# Substitutions in an antibody Fv against a DUF2007 domain-containing protein

The binder covers a surface of strands, neighbouring helices and loops on a DUF2007 domain-containing protein from Flavobacteriaceae. It is an antibody Fv, with heavy (HC) and light (LC) variable domains.

Target sequence: MKNNSDTLVTVLTASLIHEIHIAKALLANEGINSFIFDENITTTIGTAFVDGYKLKVNARDFDNAKQLLLDLNTDE

Starting design: VH: QVQLVQSGAEVKKPGASVKVSCKAFGYIFTRDYIHWVRQAPGQGLEWVGWILPRDGGTNYAQKFQGRVTMTRDTSISTAYMELSRLRSDDTAVYYCARDNIFINAFDIWGQGTMVTVSS VL: DIQMTQSPSSVSASVGDRVTIACRASESIGADLNWYQQRPGKAPQLLIYAAFLLESGVPSRFSGSGSGTDFTLTINSLQPEDFATYYCQQSQGGIVTFGGGTKLEIK

Computed backbone of the complex, before any changes:
Amino acid sequence: MKNNSDTLVTVLTASLIHEIHIAKALLANEGINSFIFDENITTTIGTAFVDGYKLKVNARDFDNAKQLLLDLNTDE
Amino acid sequence: QVQLVQSGAEVKKPGASVKVSCKAFGYIFTRDYIHWVRQAPGQGLEWVGWILPRDGGTNYAQKFQGRVTMTRDTSISTAYMELSRLRSDDTAVYYCARDNIFINAFDIWGQGTMVTVSS
Amino acid sequence: DIQMTQSPSSVSASVGDRVTIACRASESIGADLNWYQQRPGKAPQLLIYAAFLLESGVPSRFSGSGSGTDFTLTINSLQPEDFATYYCQQSQGGIVTFGGGTKLEIK
């Protein structure tokens, strides 16, 4: 069975892509690799809507990444 | 404490509408998504849709498109779900749930609102 | 929409048993799979998120595994409070689907 520490897990869902890029940059500054996944839907009669972007990290980095991103948001 | 508190039970006739409220306490209401999930008696969980309180953006399950409207009032940290043209198979407990953006999961659920549609 | 198939639909077990519940997605969802417990007459509660991460306060006898399409929830040393219905859930593309549920009953 694959080692769970290498599994990519979501640490942030955001509706705007620039929010995800800011978070990715913050994690990179702390040496944490992260990966952006977009999730689009297309209606039969409409345009594609992006319902959220997901930022994922290796599971081994999840707790540190989550804390870093939470610390940023508590400054508001 | 962090919680979601829903409005009370409703009894409706077929063809009517119902509006259920979900008031958030103890967290930043505009940060996380609110989902609505229903459960008919003795049945499983069925997703109705979500709203993002920050901008009012919504996404509805195809089954409910055209009959459901989700809104919110950020000044009182309250989300609403309105279901129109009710029929007997809409009888269910309706839950609201917070989708925590940092774990991508429904970590807080309201207590549920029973909606009964009978003639 | 991604279909979530749970098996078994019900299981009878005794206190102290080990129980495994399966969930299969119709297409890959990575590790974006959550498990909920629902006791009779109560709202669901989050048990496991990201396929294998335990929610705060969840006993360590619960564990999750899997990625891609095949996932399992395992309860080691079943306790009386564990008799409930369990649901898996995914949210790819902003569209949520639940498994049909697995009812765990006392034997």

Structures and outcomes alike are computed rather than measured, with each effect drawn from a comparison of predicted interfaces. Binder residues carry the prefix HC or LC and are numbered sequentially along each chain, not by an antibody scheme. Each variant is made from, and compared with, the best design so far, called the baseline.

## 1. HC N59W

HC N59W is flagged for a large predicted loss of affinity. The original asparagine, in CDR-H2, only grazes target I41. With tryptophan there is no reliable model of the complex, which suggests that this lightly engaged position lacks room for a bulky ring.

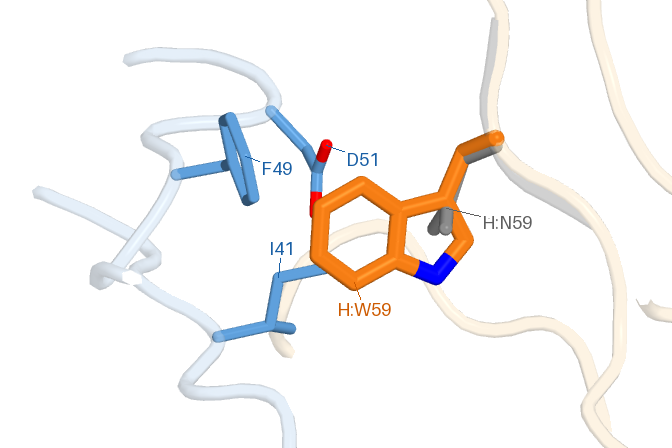
HC N59W is overlaid on the baseline pose near target I41, F49 and D51, with the old side chain gray, the new one orange and target residues blue. The close-ups each come from a single predicted structure, whose polar contacts are dashed; only those that persist from model to model count as bonds in the text.

## 2. LC D32E

Predicted affinity after LC D32E stands far below that of the baseline. This CDR-L1 aspartate hydrogen-bonds to target T10 and forms salt bridges with target K54 and K56, while lying near the like charge of target E39. Glutamate keeps the charge but yields no dependable pose, so its extra methylene may push the carboxylate out of register.

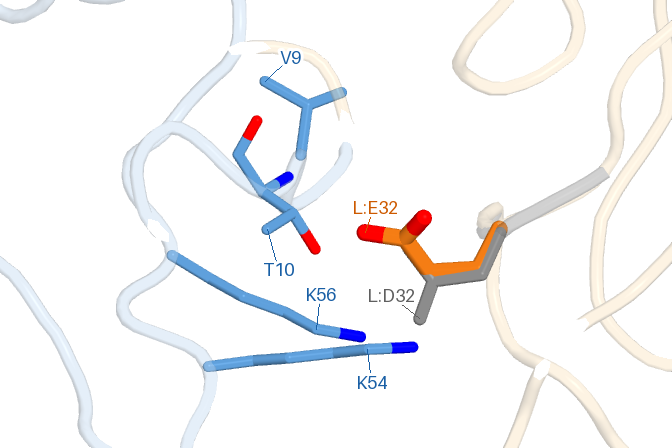
LC D32E is overlaid on the baseline pose beside target V9, T10, K54 and K56.

## 3. HC N100E

As for HC N100E, the variant is modelled to bind much more loosely. The asparagine, in CDR-H3, has no stable contact with the target, so direct contacts do not explain why the binding mode becomes uncertain. An effect on the shape or charge of the loop is possible.

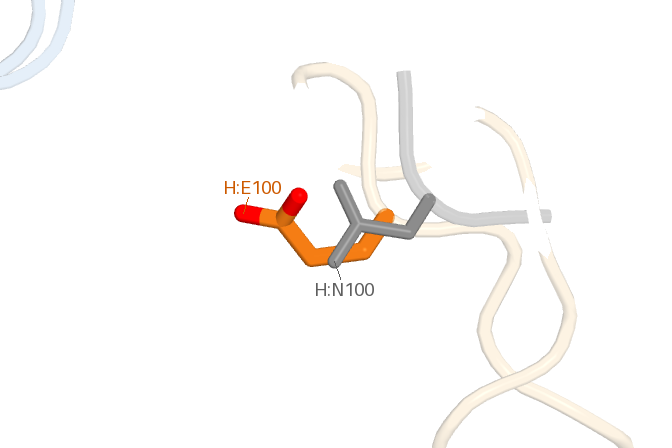
HC N100E is shown with no target residue close enough to draw.

## 4. HC W50N

HC W50N is expected to leave the binder holding the target far less tightly. The CDR-H2 tryptophan rests against target D51, whereas the asparagine variant cannot be placed with confidence. A small polar amide may be a poor replacement for the ring's nonpolar surface.

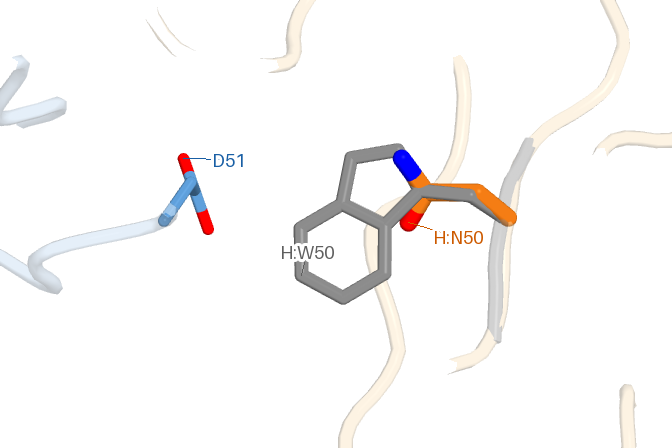
HC W50N is overlaid on the baseline pose next to target D51.

## 5. LC Y49K

Applied to this binder, LC Y49K is predicted to be roughly neutral. Tyrosine and lysine at this framework position both lie against target F62, and the variant adds packing between HC I103 and the same ring. The aliphatic stem of lysine plausibly stands in for tyrosine. The baseline is kept.

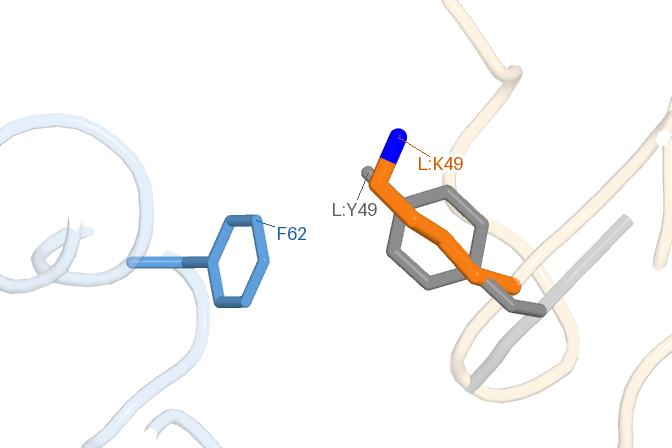
LC Y49K is shown with target F62.

## 6. HC I103F

The prediction flags HC I103F for a large drop in affinity. The CDR-H3 isoleucine brushes target T10, F62 and K66. Phenylalanine leaves the pose unresolved instead of firming up those contacts, perhaps because the gap is too narrow for a rigid ring.

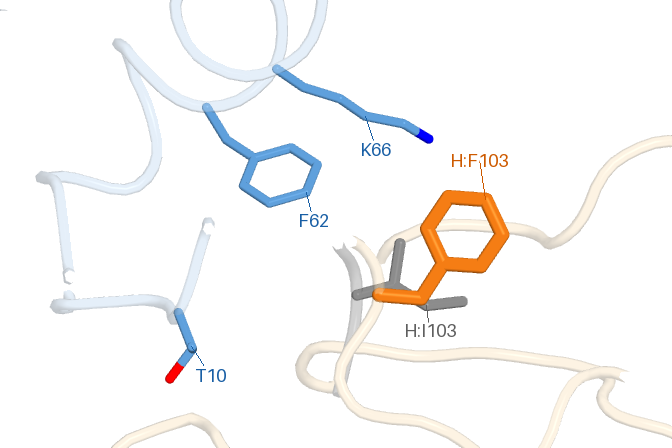
HC I103F is shown among target T10, F62 and K66.

## 7. HC F102N

After HC F102N, computed affinity falls far below the baseline. This CDR-H3 phenylalanine sits on target L12, L69 and L70, a hydrophobic patch where strand meets helix. Asparagine gives no trustworthy complex, consistent with a short polar side chain being unable to cover the leucines.

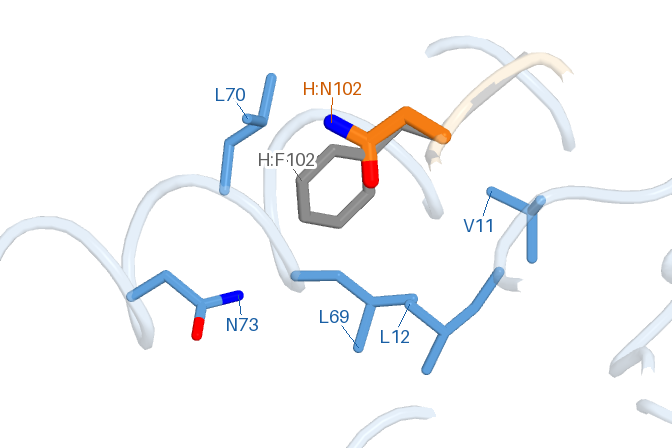
HC F102N is overlaid on the baseline pose with target V11, L12, L69, L70 and N73.

## 8. HC W50I

With HC W50I, the binder is predicted to bind more tightly. Isoleucine only skims target D51, against which tryptophan packs, but HC N59 now meets target F49 and LC S91 gains a backbone hydrogen bond to target K54. Since asparagine fares badly here, smaller size alone is not the explanation. A compact side chain that stays hydrophobic may let neighbouring residues settle onto the target. This variant becomes the baseline.

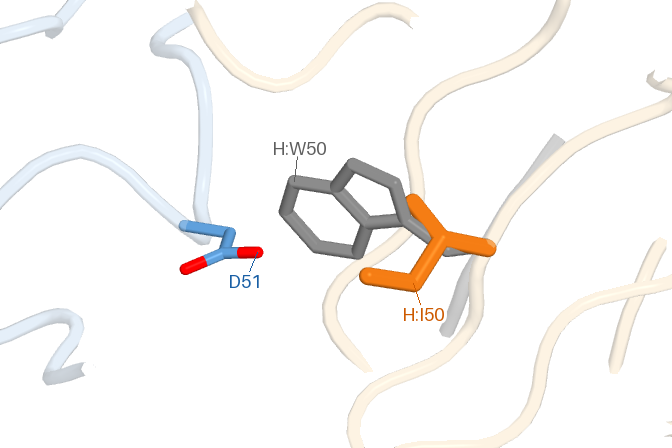
HC W50I is shown with target D51.

## 9. LC F52V

LC F52V is expected to leave binding much weaker. The CDR-L2 phenylalanine spreads across target N4, T7, V9 and A59, and with valine no reliable pose emerges. Valine is also hydrophobic, but is probably too short to span this patch.

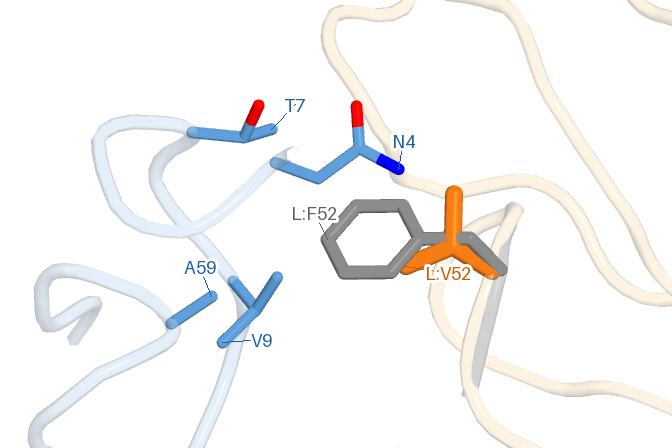
LC F52V is overlaid on the baseline pose with target N4, T7, V9 and A59.

## 10. LC I95Q

In this binder, LC I95Q is predicted to be about neutral for binding. The CDR-L3 isoleucine leans on target I41, while glutamine finds no lasting partner, and packing between HC Y33 and target D51 is also lost. These contacts appear to contribute little. The substitution is not carried forward.

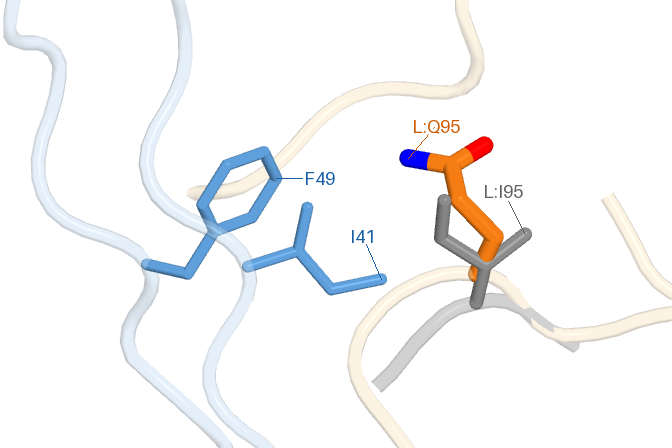
LC I95Q is shown near target I41 and F49.

## 11. HC Y33F

HC Y33F registers little predicted change in affinity. The CDR-H1 tyrosine lies against target T13 and D51, and phenylalanine keeps only the T13 contact. Elsewhere, LC Q92 gains a backbone hydrogen bond to target K54, LC D32 is no longer close to target E39, and HC N59 loses target F49. These shifts may offset one another, and the hydroxyl seems dispensable here. The baseline retains tyrosine.

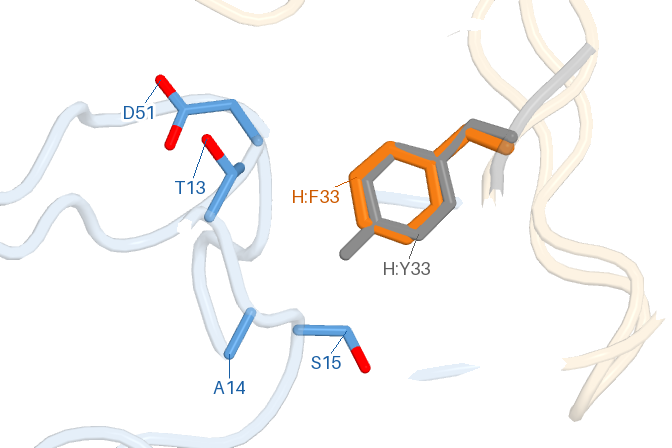
HC Y33F is shown with target T13, A14, S15 and D51.

## 12. HC L52W

Modelled affinity after HC L52W stands below that of the baseline. The CDR-H2 leucine lightly touches target S15 and V50. Tryptophan packs against target V50, and HC I50 now does so too. The added contacts do not account for the loss, though fitting the larger ring may strain the loop.

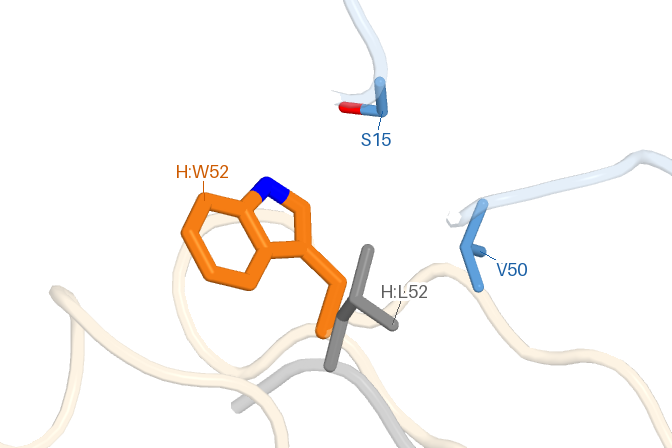
HC L52W is shown beside target S15 and V50.

## 13. HC D99L

In the case of HC D99L, the binder is predicted to bind much more tightly. The CDR-H3 aspartate places a negative charge near target D51, whereas leucine is uncharged and merely grazes target T13. Relief of repulsion is therefore a likelier cause than packing by the leucine itself.

The surrounding contacts also shift. HC N59 moves from target F49 to V50, HC F102 takes over from HC I103 against target K66, and LC S91 loses its backbone hydrogen bond to target K54. The baseline is now HC W50I/D99L.

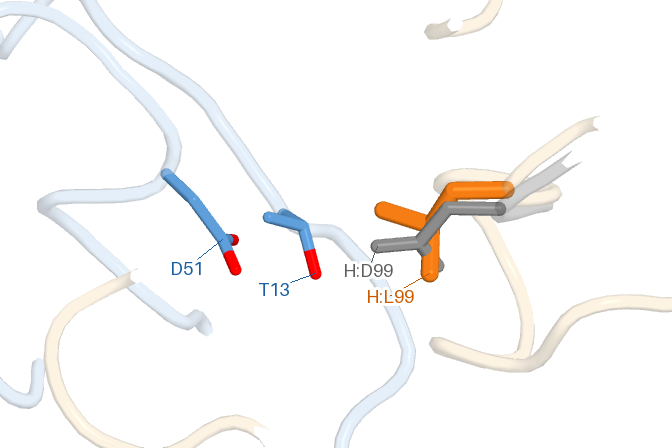
HC D99L is shown with target T13 and D51.

## 14. HC Y33H

HC Y33H is expected to leave the binder holding the target more tightly. In the current baseline, the tyrosine hydrogen-bonds to the backbone of target S15. Histidine instead hydrogen-bonds to target D51 and rests against it. LC S91 regains its backbone bond to target K54, while LC D32 trades its salt bridge with that lysine for packing.

Unlike the phenylalanine tried earlier, histidine has a ring that can donate a hydrogen bond to a carboxylate, which may explain the gain. The two are tested on different baselines, however, so the absence of HC D99 may also matter. The baseline becomes HC Y33H/W50I/D99L.

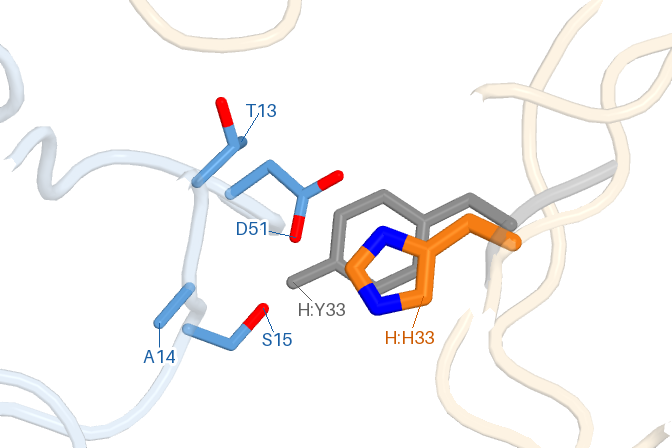
HC Y33H is shown with target T13, A14, S15 and D51.

## 15. LC F52Y

Applied to this baseline, LC F52Y is predicted to be strongly detrimental to binding. Where phenylalanine packs against target N4, T7, V9 and A59, tyrosine loses T7 and makes only glancing contact with the rest. The added hydroxyl probably keeps the ring from seating. Together with the valine result, this points to a close requirement for shape.

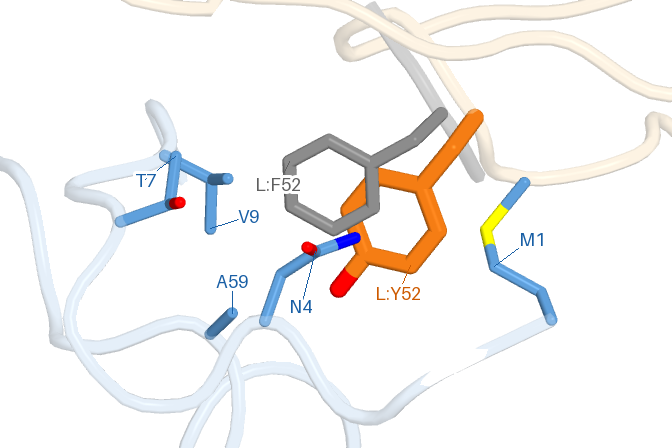
LC F52Y is shown among target M1, N4, T7, V9 and A59.

## 16. LC D32L

LC D32L is flagged for a large computed loss of affinity. The aspartate, still near target E39, hydrogen-bonds to target T10, lies against target K54 and forms a salt bridge with target K56. Leucine can make neither polar interaction, and its complex is not confidently modelled. Since glutamate also fares badly, both charge and length appear to matter.

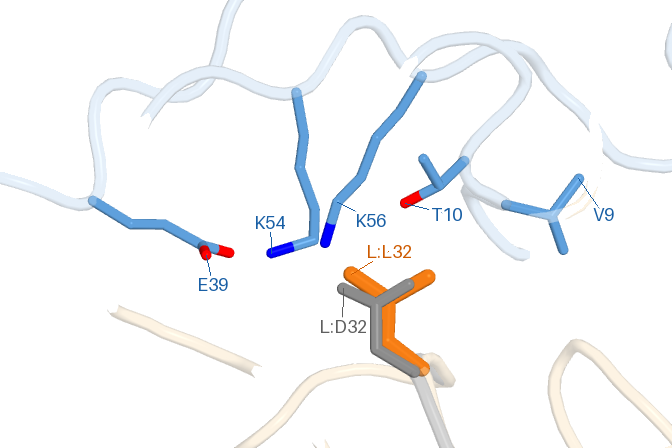
LC D32L is overlaid on the baseline pose with target V9, T10, E39, K54 and K56.

## 17. HC T58K

Predicted affinity after HC T58K stands about level with the baseline. Threonine and lysine at this CDR-H2 position each only brush target V50, so the new charge seems to find no partner. The baseline is unchanged.

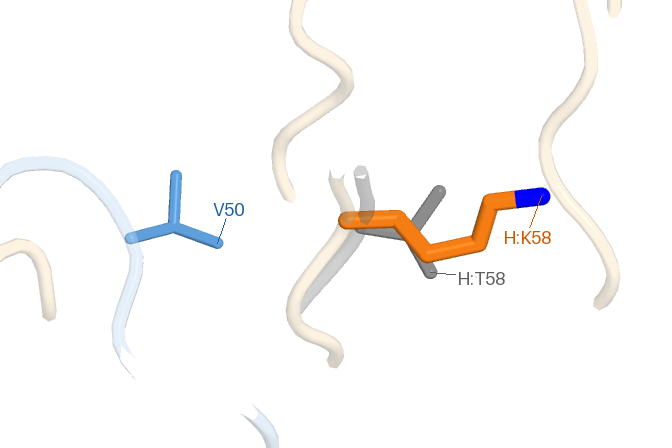
HC T58K is shown next to target V50.

## The final design and what the target favors

The best design is HC Y33H/W50I/D99L with the LC unchanged. It is predicted to bind far better than the start, and its interface is modelled with confidence.

Final design: VH: QVQLVQSGAEVKKPGASVKVSCKAFGYIFTRDHIHWVRQAPGQGLEWVGIILPRDGGTNYAQKFQGRVTMTRDTSISTAYMELSRLRSDDTAVYYCARLNIFINAFDIWGQGTMVTVSS VL: DIQMTQSPSSVSASVGDRVTIACRASESIGADLNWYQQRPGKAPQLLIYAAFLLESGVPSRFSGSGSGTDFTLTINSLQPEDFATYYCQQSQGGIVTFGGGTKLEIK

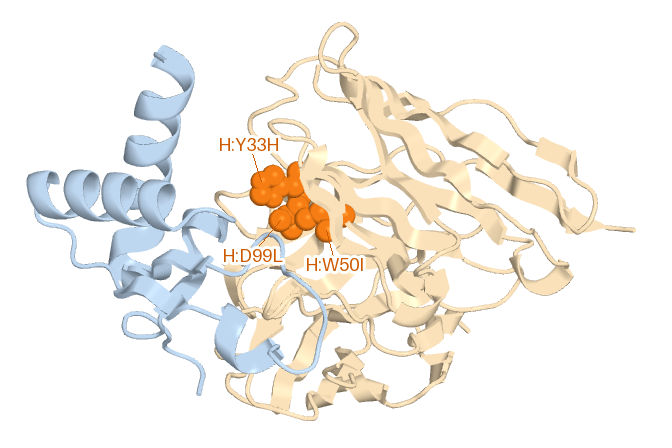
The whole final complex shows the target in pale blue and the binder in pale orange, with the side chains of HC Y33H/W50I/D99L as orange spheres.

The predictions favor phenylalanine anchors on both chains. HC F102 covers target L12, K66, L69, L70 and N73, and does not tolerate asparagine. LC F52 covers target N4, T7, V9 and A59, and accepts neither valine nor tyrosine. They also favor a short acidic side chain at LC 32, facing target T10, K54 and K56. The backbone hydrogen bond from HC I101 to target T13 and the salt bridge from HC R54 to target E19 appear in both the starting and final designs, although no variant tests them.

Around target V50 and D51, the predictions favor a hydrogen-bonding histidine at HC 33, a compact hydrophobic residue at HC 50 and uncharged leucine at HC 99. They disfavor acidic residues at HC 99 and HC 100, asparagine at HC 50, and bulky aromatic replacements at HC 52, HC 59 and HC 103, where light contact does not imply spare room. LC 49, LC 95 and HC 58 accept the substitutions tried with little predicted effect on binding.